Scientist: The target is an HTH domain protein from Halobacteria: MQPFTLTRVLCRTDLMRGQITLLKILYERDEPFNRTELAAKLRGEIHQNPERSLTGVLGAFGKRINETEEVPGNPGISAFIKRERIDGETHYILRSEAQKAVENVPVLMERFDEPWQSLLESGTRIEAVDLVPRVDEQSILSDS

The starting design is a 92-residue minibinder: MSREELKEEARRLIERLEEFGGYFDILIEYLISFAENPNYGLADALWFARQYEKVYRSISPELREAAREVLEEVAELLERIKRRLAEEELRR

Backbone model:
């Protein structure tokens, strides 16, 4: 799927803390995450159950993708995140198109550069009005 | 039915649910958790059952009918998982 279409997914509505955290974790690593590692990095809250937090975030993100008008079909999280089975365990890695889509959203990239404490504090969501993509990357590629 | 047999059924249902895309990502992820989390217990299965009910209520009647067979099989698998894990809790 084209990075521009995935950028539309990211900018359509408010990004919630869980979605921002998921994207940061997957963006910063070049290797697939197994489920236990990914769940641990997302931090569970009330039940202290990281698996439930991971499952909820992935499910909500899949719904967000399918509800985006420009996205054809119902791909779910597979539009952004590749599931790989390695030694009988499911692993997650951000697709290269999704990496580019994240890089097209400056406010999100700025949030990724903040310390984890800032991400974990109240008020961490990004409102849709602030989710403004860079100018068309195809027309702006002027660097040598 | 053994734990391993239940896990293989979960993997089969994951593949069938993927045909419906992101509408069932929640169910897919919970099935993966059962199949792959070595610390999966009865509390996790009860939580999964609550999420199944939420998903079932939230989808359109048209999607619910289109997916009726696979959703019924997920519900049946959930009951078997809960029963198996309850038995394991009593033996510990």
């Amino acid at each position: 799927m084209q990075p521009f279409t995935l950028t539309r997914v990211l900018c359509r509505t408010d990004l919630m803390r869980g979605q921002i955290t998921l994207l940061k974790i997957l963006y910063e690593r070049d290797e697939p995450f197994n489920r236990t590692e990914l769940a641990a990095k997302l931090r569970g809250e009330i039940h202290q159950n990281p698996e439930r937090s991971l499952t909820g975030v992935l499910g909500a993100f899949g719904k967000r993708i399918n509800e985006t008008e420009e996205v054809p079909g119902n791909p779910g999280i597979s539009a952004f995140i590749k599931r790989e089975r390695i030694d009988g365990e499911t692993h997650y890695i951000l697709r290269s198109e999704a990496q580019k889509a994240v890089e097209n959203v400056p406010v999100l990239m700025e949030r990724f550069d903040e310390p984890w404490q800032s991400l974990l504090e109240s008020g961490t969501r990004i409102e849709a009005v602030d989710l403004v993509p860079r100018v068309d990357e195809q027309s702006i590629l002027s660097d040598s | 039915m053994s734990r391993e047999e239940l896990k293989e059924e979960a993997r089969r249902l994951i593949e069938r649910l993927e045909e419906f895309g992101g509408y069932f990502d929640i169910l897919i992820e919970y099935l993966i958790s059962f199949a792959e989390n070595p610390n999966y217990g009865l509390a996790d299965a009860l939580w999964f059952a609550r999420q199944y009910e939420k998903v079932y209520r939230s989808i359109s009647p048209e999607l619910r009918e289109a997916a009726r067979e696979v959703l019924e099989e997920v519900a049946e698998l959930l009951e078997r998982i809960k029963r198996r894990l309850a038995e394991e809790e009593l033996r510990r």

Where do they meet?

Colleague: All structures and binding outcomes here are computed predictions, not assay measurements. The binder's second helix lies across target helix and strand surfaces. Its D25 forms a salt bridge with target R83, its E29 with R35 and R83, and its E36 hydrogen-bonds to T90. From the binder's first helix, E18 also pairs with R83, while D44 and W47 on the third meet target R52.

Scientist: Characterise the effect of Y23G, in a loop, together with W47Y.

Colleague: Favourable: predicted binding improves, and this candidate becomes the incumbent. Glycine gives up most of the tyrosine's contact with target N74. Binder Y47 rests against target R52 as tryptophan did, though binder A43 loses its backbone hydrogen bond to that arginine. These contacts don't explain the gain, and neither substitution can be credited alone.

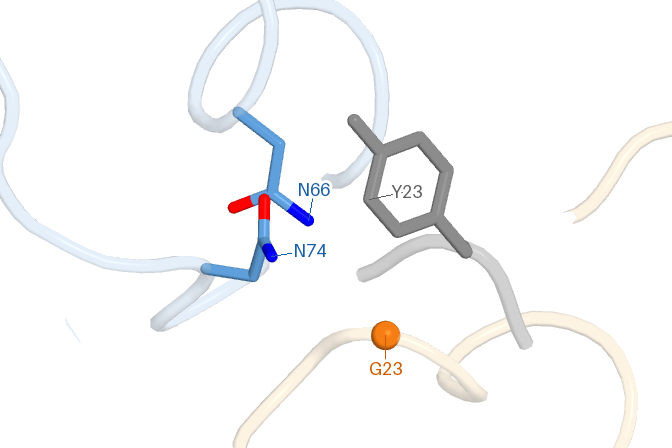
Y23G beside target N66 and N74, with the old side chain gray, the new orange and target residues blue. Dashes in these pictures mark polar contacts in a single prediction; only those that persist from model to model count as bonds in the text.

Scientist: How does D25F affect the thermodynamic favourability of binding?

Colleague: It goes down in the prediction, so D25 stays. Phenylalanine lies against target G59, G62, K63 and G76, but cannot make aspartate's salt bridge to R83 or hydrogen bond to the I77 backbone. Binder I26 and E29 also lose some packing. Nonpolar bulk seems a poor exchange for those polar bonds.

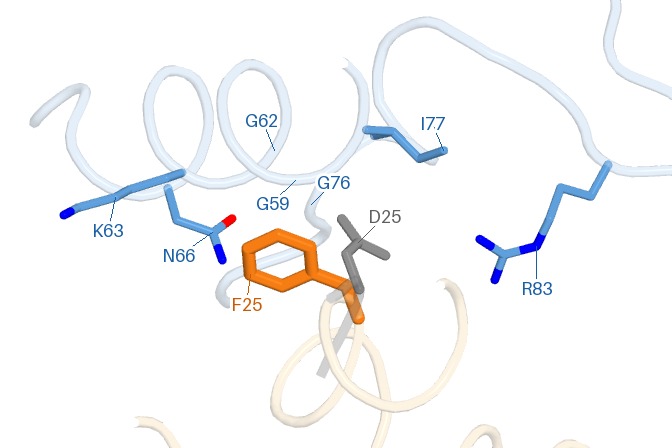
D25F with target G59, G62, K63, G76, I77 and R83.

Scientist: Would Y40F, in the loop after the second helix, be a step backward?

Colleague: No, a predicted step forward, and it is kept. Neither ring makes lasting contact with the target, though binder I26 now settles against target T55. Removing the hydroxyl may act indirectly, but the contacts leave the cause open.

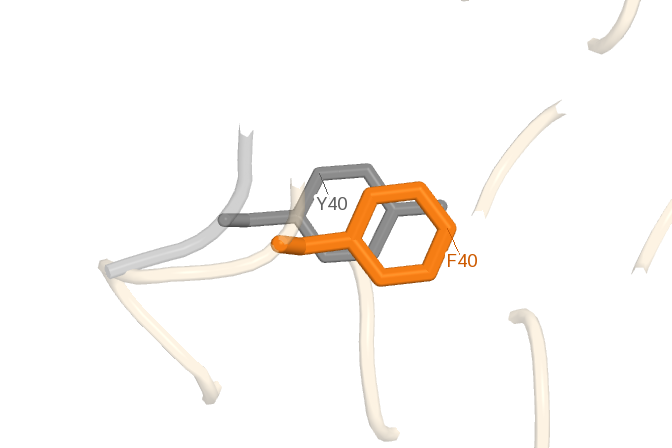
Y40F, with no target residue near enough to draw.

Scientist: N37R in that loop, plus D44Q: good idea or bad idea?

Colleague: Bad idea; modelled binding drops sharply, and the incumbent stands. Arginine keeps asparagine's contact with target E51, adding a salt bridge there and a hydrogen bond to target T36. Binder S33 also gains a hydrogen bond to E51. Neutral glutamine, however, loses D44's salt bridge to target R52. That loss may outweigh the gains, although the substitutions aren't separated.

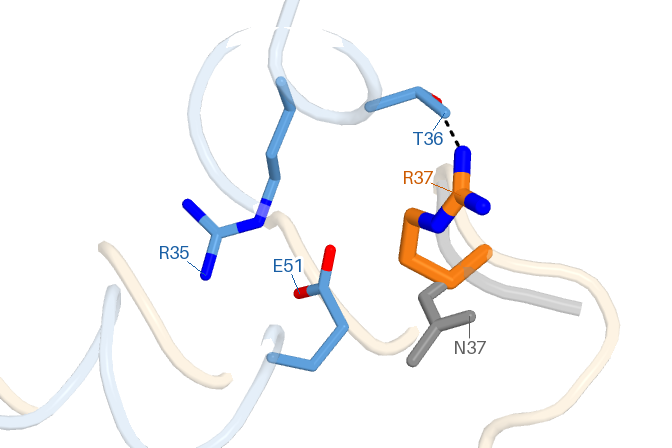
N37R with target R35, T36 and E51.

Scientist: Does I28Y, on the second helix, make a stronger or weaker binder than the incumbent?

Colleague: Much weaker, as computed, so I28 remains. Isoleucine only grazes target R83, whereas tyrosine presses against it, and binder E18 loses its salt bridges to target R83 and R85. R85 now pairs with binder E36 but also sits near the like-charged binder R11. The larger ring probably disturbs this charge network.

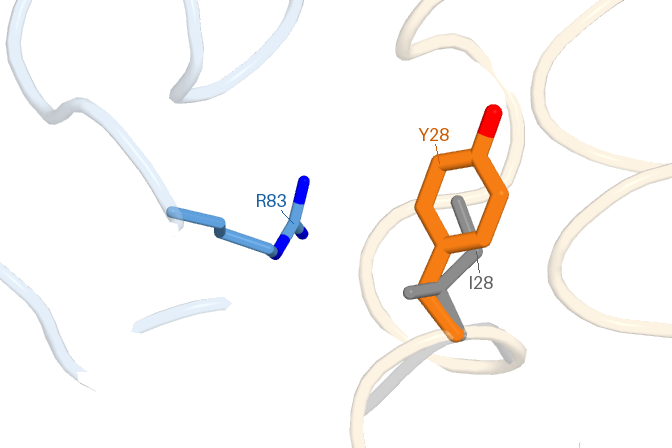
I28Y beside target R83.

Scientist: What is the effect of S33V, farther along that helix?

Colleague: Neutral: predicted binding is essentially unaltered, and serine stays. Serine brushes target R35, E51 and T55. Valine sits more firmly against R35, but binder I26 and N37 lose their packing with target T55 and E51 respectively, so the changes may cancel.

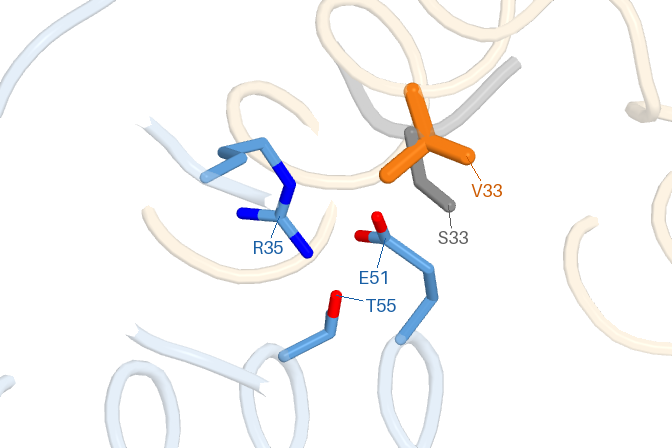
S33V with target R35, E51 and T55.

Scientist: What happens to the favourability of binding with E36P, at that helix's end?

Colleague: It is predicted to fall steeply, and the candidate is dropped. Glutamate lies against target E89 and T90 and hydrogen-bonds to both the backbone and side chain of T90. Proline holds no steady contact and may also strain the helix. Binder E18 loses its bridge to target R85, and binder N37 its contact with E51.

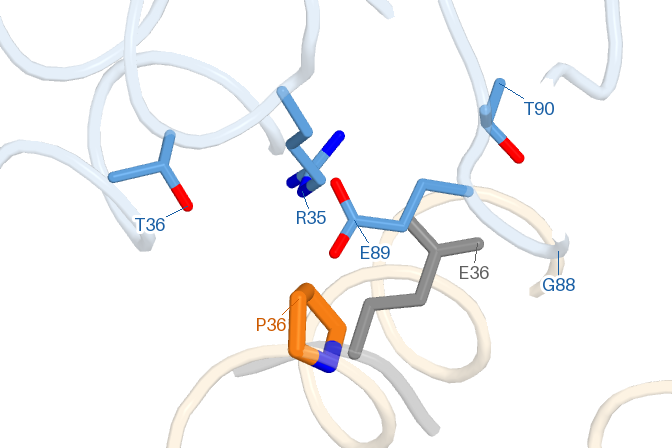
E36P with target R35, T36, G88, E89 and T90.

Scientist: Would I14V, on the first helix, with E36D be a step backward?

Colleague: Yes, computed binding worsens, so neither is kept. Valine loses isoleucine's faint contact with target R85. Aspartate retains the charge, but only skims target R35, E89 and T90, without the hydrogen bonds. Being one carbon shorter, it may lack the reach, though I14V could contribute.

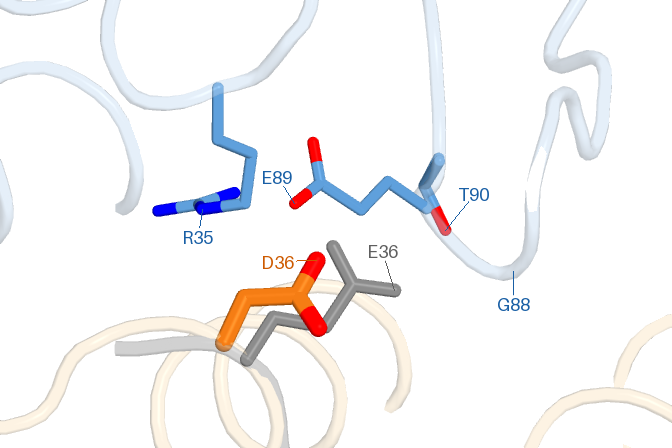
E36D with target R35, G88, E89 and T90.

Scientist: And E36F: good idea or bad?

Colleague: Bad; expected affinity falls a long way, and glutamate stays. The ring rests on target G88 and E89, but the packing and hydrogen bonds with T90 are gone. Filling the space apparently cannot replace those bonds.

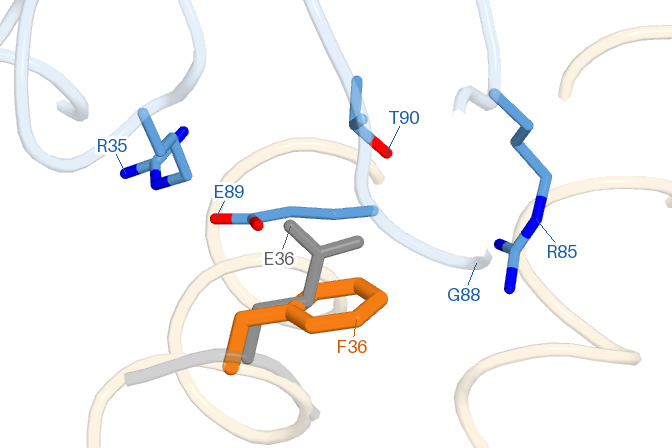
E36F with target R35, R85, G88, E89 and T90.

Scientist: Is the candidate with Y30S on the second helix and K54D on the third stronger or weaker?

Colleague: Stronger, by prediction, and it becomes the incumbent. Tyrosine leaned on target T55, which serine scarcely reaches, and binder I26 loses its packing there too. Position 54 makes no lasting target contact either way. Extra negative charge might suit this arginine-rich site, but the contacts don't account for the improvement or show which substitution matters.

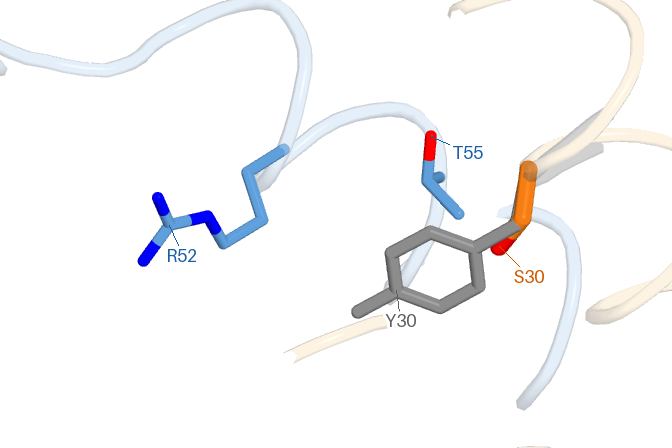
Y30S with target R52 and T55.

Scientist: Characterise the effect of E18N combined with E36P.

Colleague: Strongly unfavourable: modelled binding suffers, and both are discarded. Neutral asparagine loses E18's salt bridges to target R83 and R85, while proline again gives up target E89 and T90. Binder I28 and N37 lose packing too. Proline was already very costly alone, so E18N's share is unclear.

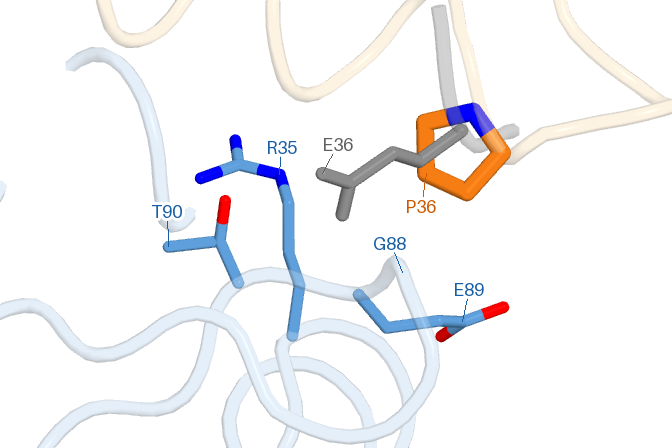
E36P with target R35, G88, E89 and T90.

Scientist: How does the favourability of binding respond to E18D with Y47L?

Colleague: It goes down, as modelled, leaving the incumbent in place. Leucine lies against target R52 as tyrosine did. Aspartate loses the bridges to target R83 and R85, and binder I28 loses its packing against R83. Glutamate's length probably matters, but losing the aromatic ring could also count.

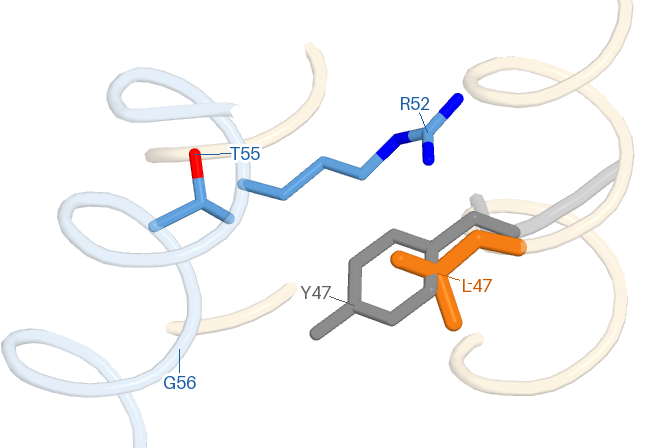
Y47L with target R52, T55 and G56.

Scientist: Would A43E, on the third helix, be a step backward?

Colleague: No, the prediction is more like standing still, and alanine stays. Both residues only graze target R52, so the added acid forms no salt bridge. Binder I26 regains its packing with target T55, without evident benefit.

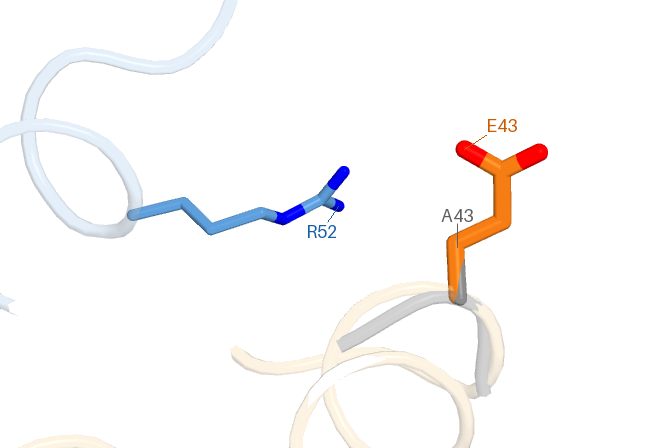
A43E beside target R52.

Scientist: D25L with E29K: good idea or bad idea for binding?

Colleague: Bad idea; predicted binding is far worse, and neither carries forward. This candidate cannot be placed reliably on the target, so its contacts are unknown. In the incumbent both acids pair with target R83, and binder E29 also bridges to target R35, hydrogen-bonds to Y92 and lies against T55 and L58. Removing one charge and reversing the other plausibly turns attraction into repulsion.

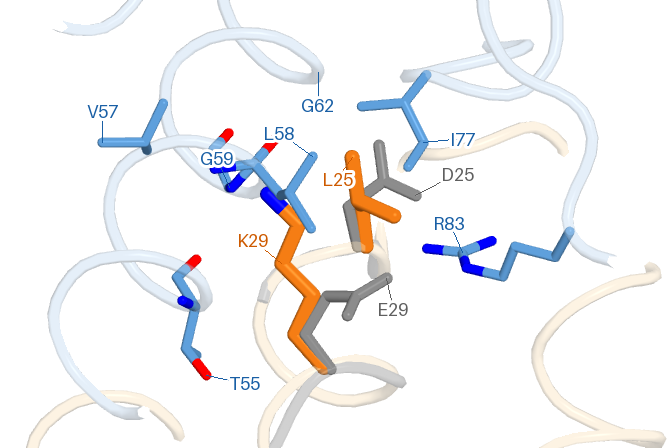
E29K and D25L laid onto the earlier design's pose, with target T55, L58, G59, I77 and R83.

Scientist: Is I14M with E36S stronger or weaker than the incumbent?

Colleague: Weaker in the computation, so it is set aside. Methionine, like isoleucine, makes only glancing contact, now with target T90 as well as R85. Serine merely brushes target R35, losing glutamate's hold on E89 and T90, and binder I28 loosens from target R83. This fits a need for reach at position 36 without isolating it.

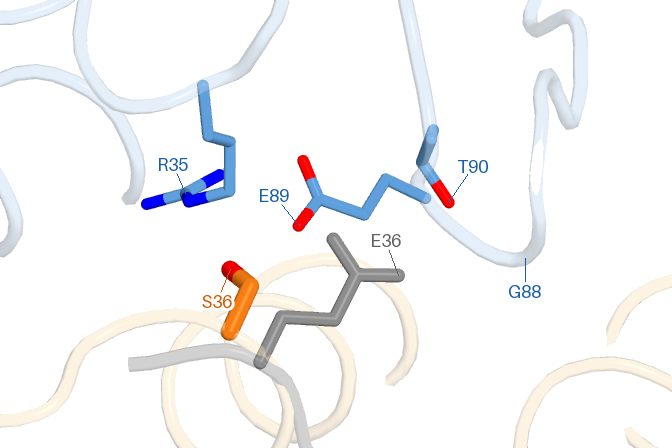
E36S with target R35, G88, E89 and T90.

Scientist: What is the effect of G23Y together with I26A, on the second helix?

Colleague: Unfavourable: expected binding suffers, and the incumbent holds. Where glycine hardly met target N74, the restored tyrosine rests against it and forms a hydrogen bond. Alanine keeps isoleucine's light contacts with target T55 and G59 but not G56, and binder I28 loses its packing against target R83. The loop may prefer glycine's flexibility, or the helix may need isoleucine's bulk.

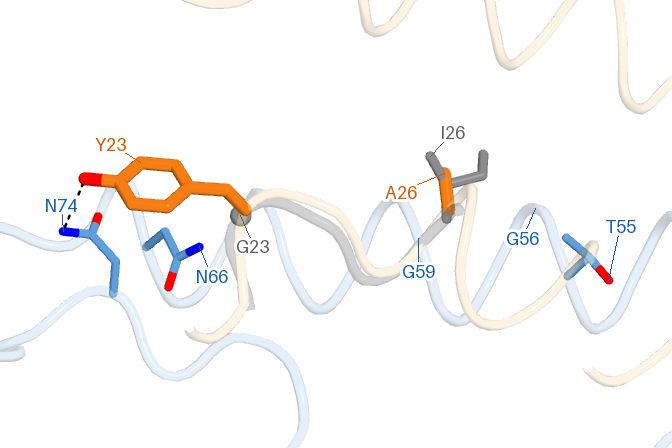
G23Y and I26A with target T55, G56, G59, N66 and N74.

Scientist: Which design comes out best overall?

Colleague: The one carrying Y23G, Y30S, Y40F, W47Y and K54D. It is predicted to bind far better than the start, with a confidently modelled interface. Its sequence is: MSREELKEEARRLIERLEEFGGGFDILIESLISFAENPNFGLADALYFARQYEDVYRSISPELREAAREVLEEVAELLERIKRRLAEEELRR

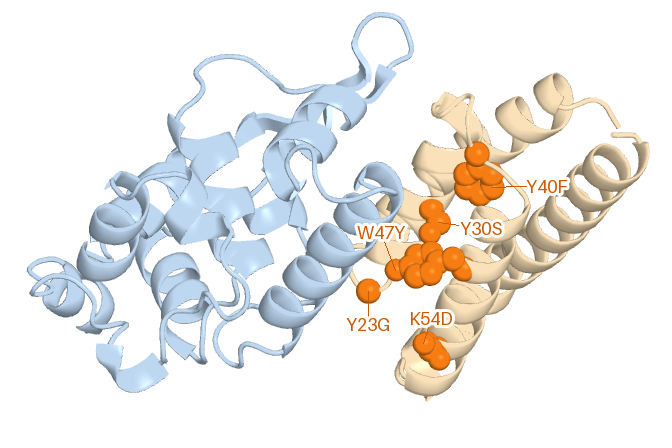
The final complex, with the target pale blue, the binder pale orange and side chains that differ from the start as orange spheres.

Scientist: So what does this target want from a binder?

Colleague: The predictions favour well-placed acids. On the binder's second helix, that means D25 for target R83 and the I77 backbone, E29 for R35, R83 and Y92, and a full-length glutamate at 36 for T90. Binder E18 pairs with target R83 and R85, and binder D44 with R52, though the evidence for positions 18, 29 and 44 comes from paired substitutions. Around them, binder I28, I32 and Y47 supply packing against the target's arginines, and the backbone of binder G22 bonds to target N66, N74 and P75.

The predictions argue against shortening, neutralising or reversing those acids, against phenylalanine at 25 or 36, proline at 36 and tyrosine at 28. Extra contacts alone are no guide: the favoured candidates keep the acidic network intact while changing residues at its edges or away from the target.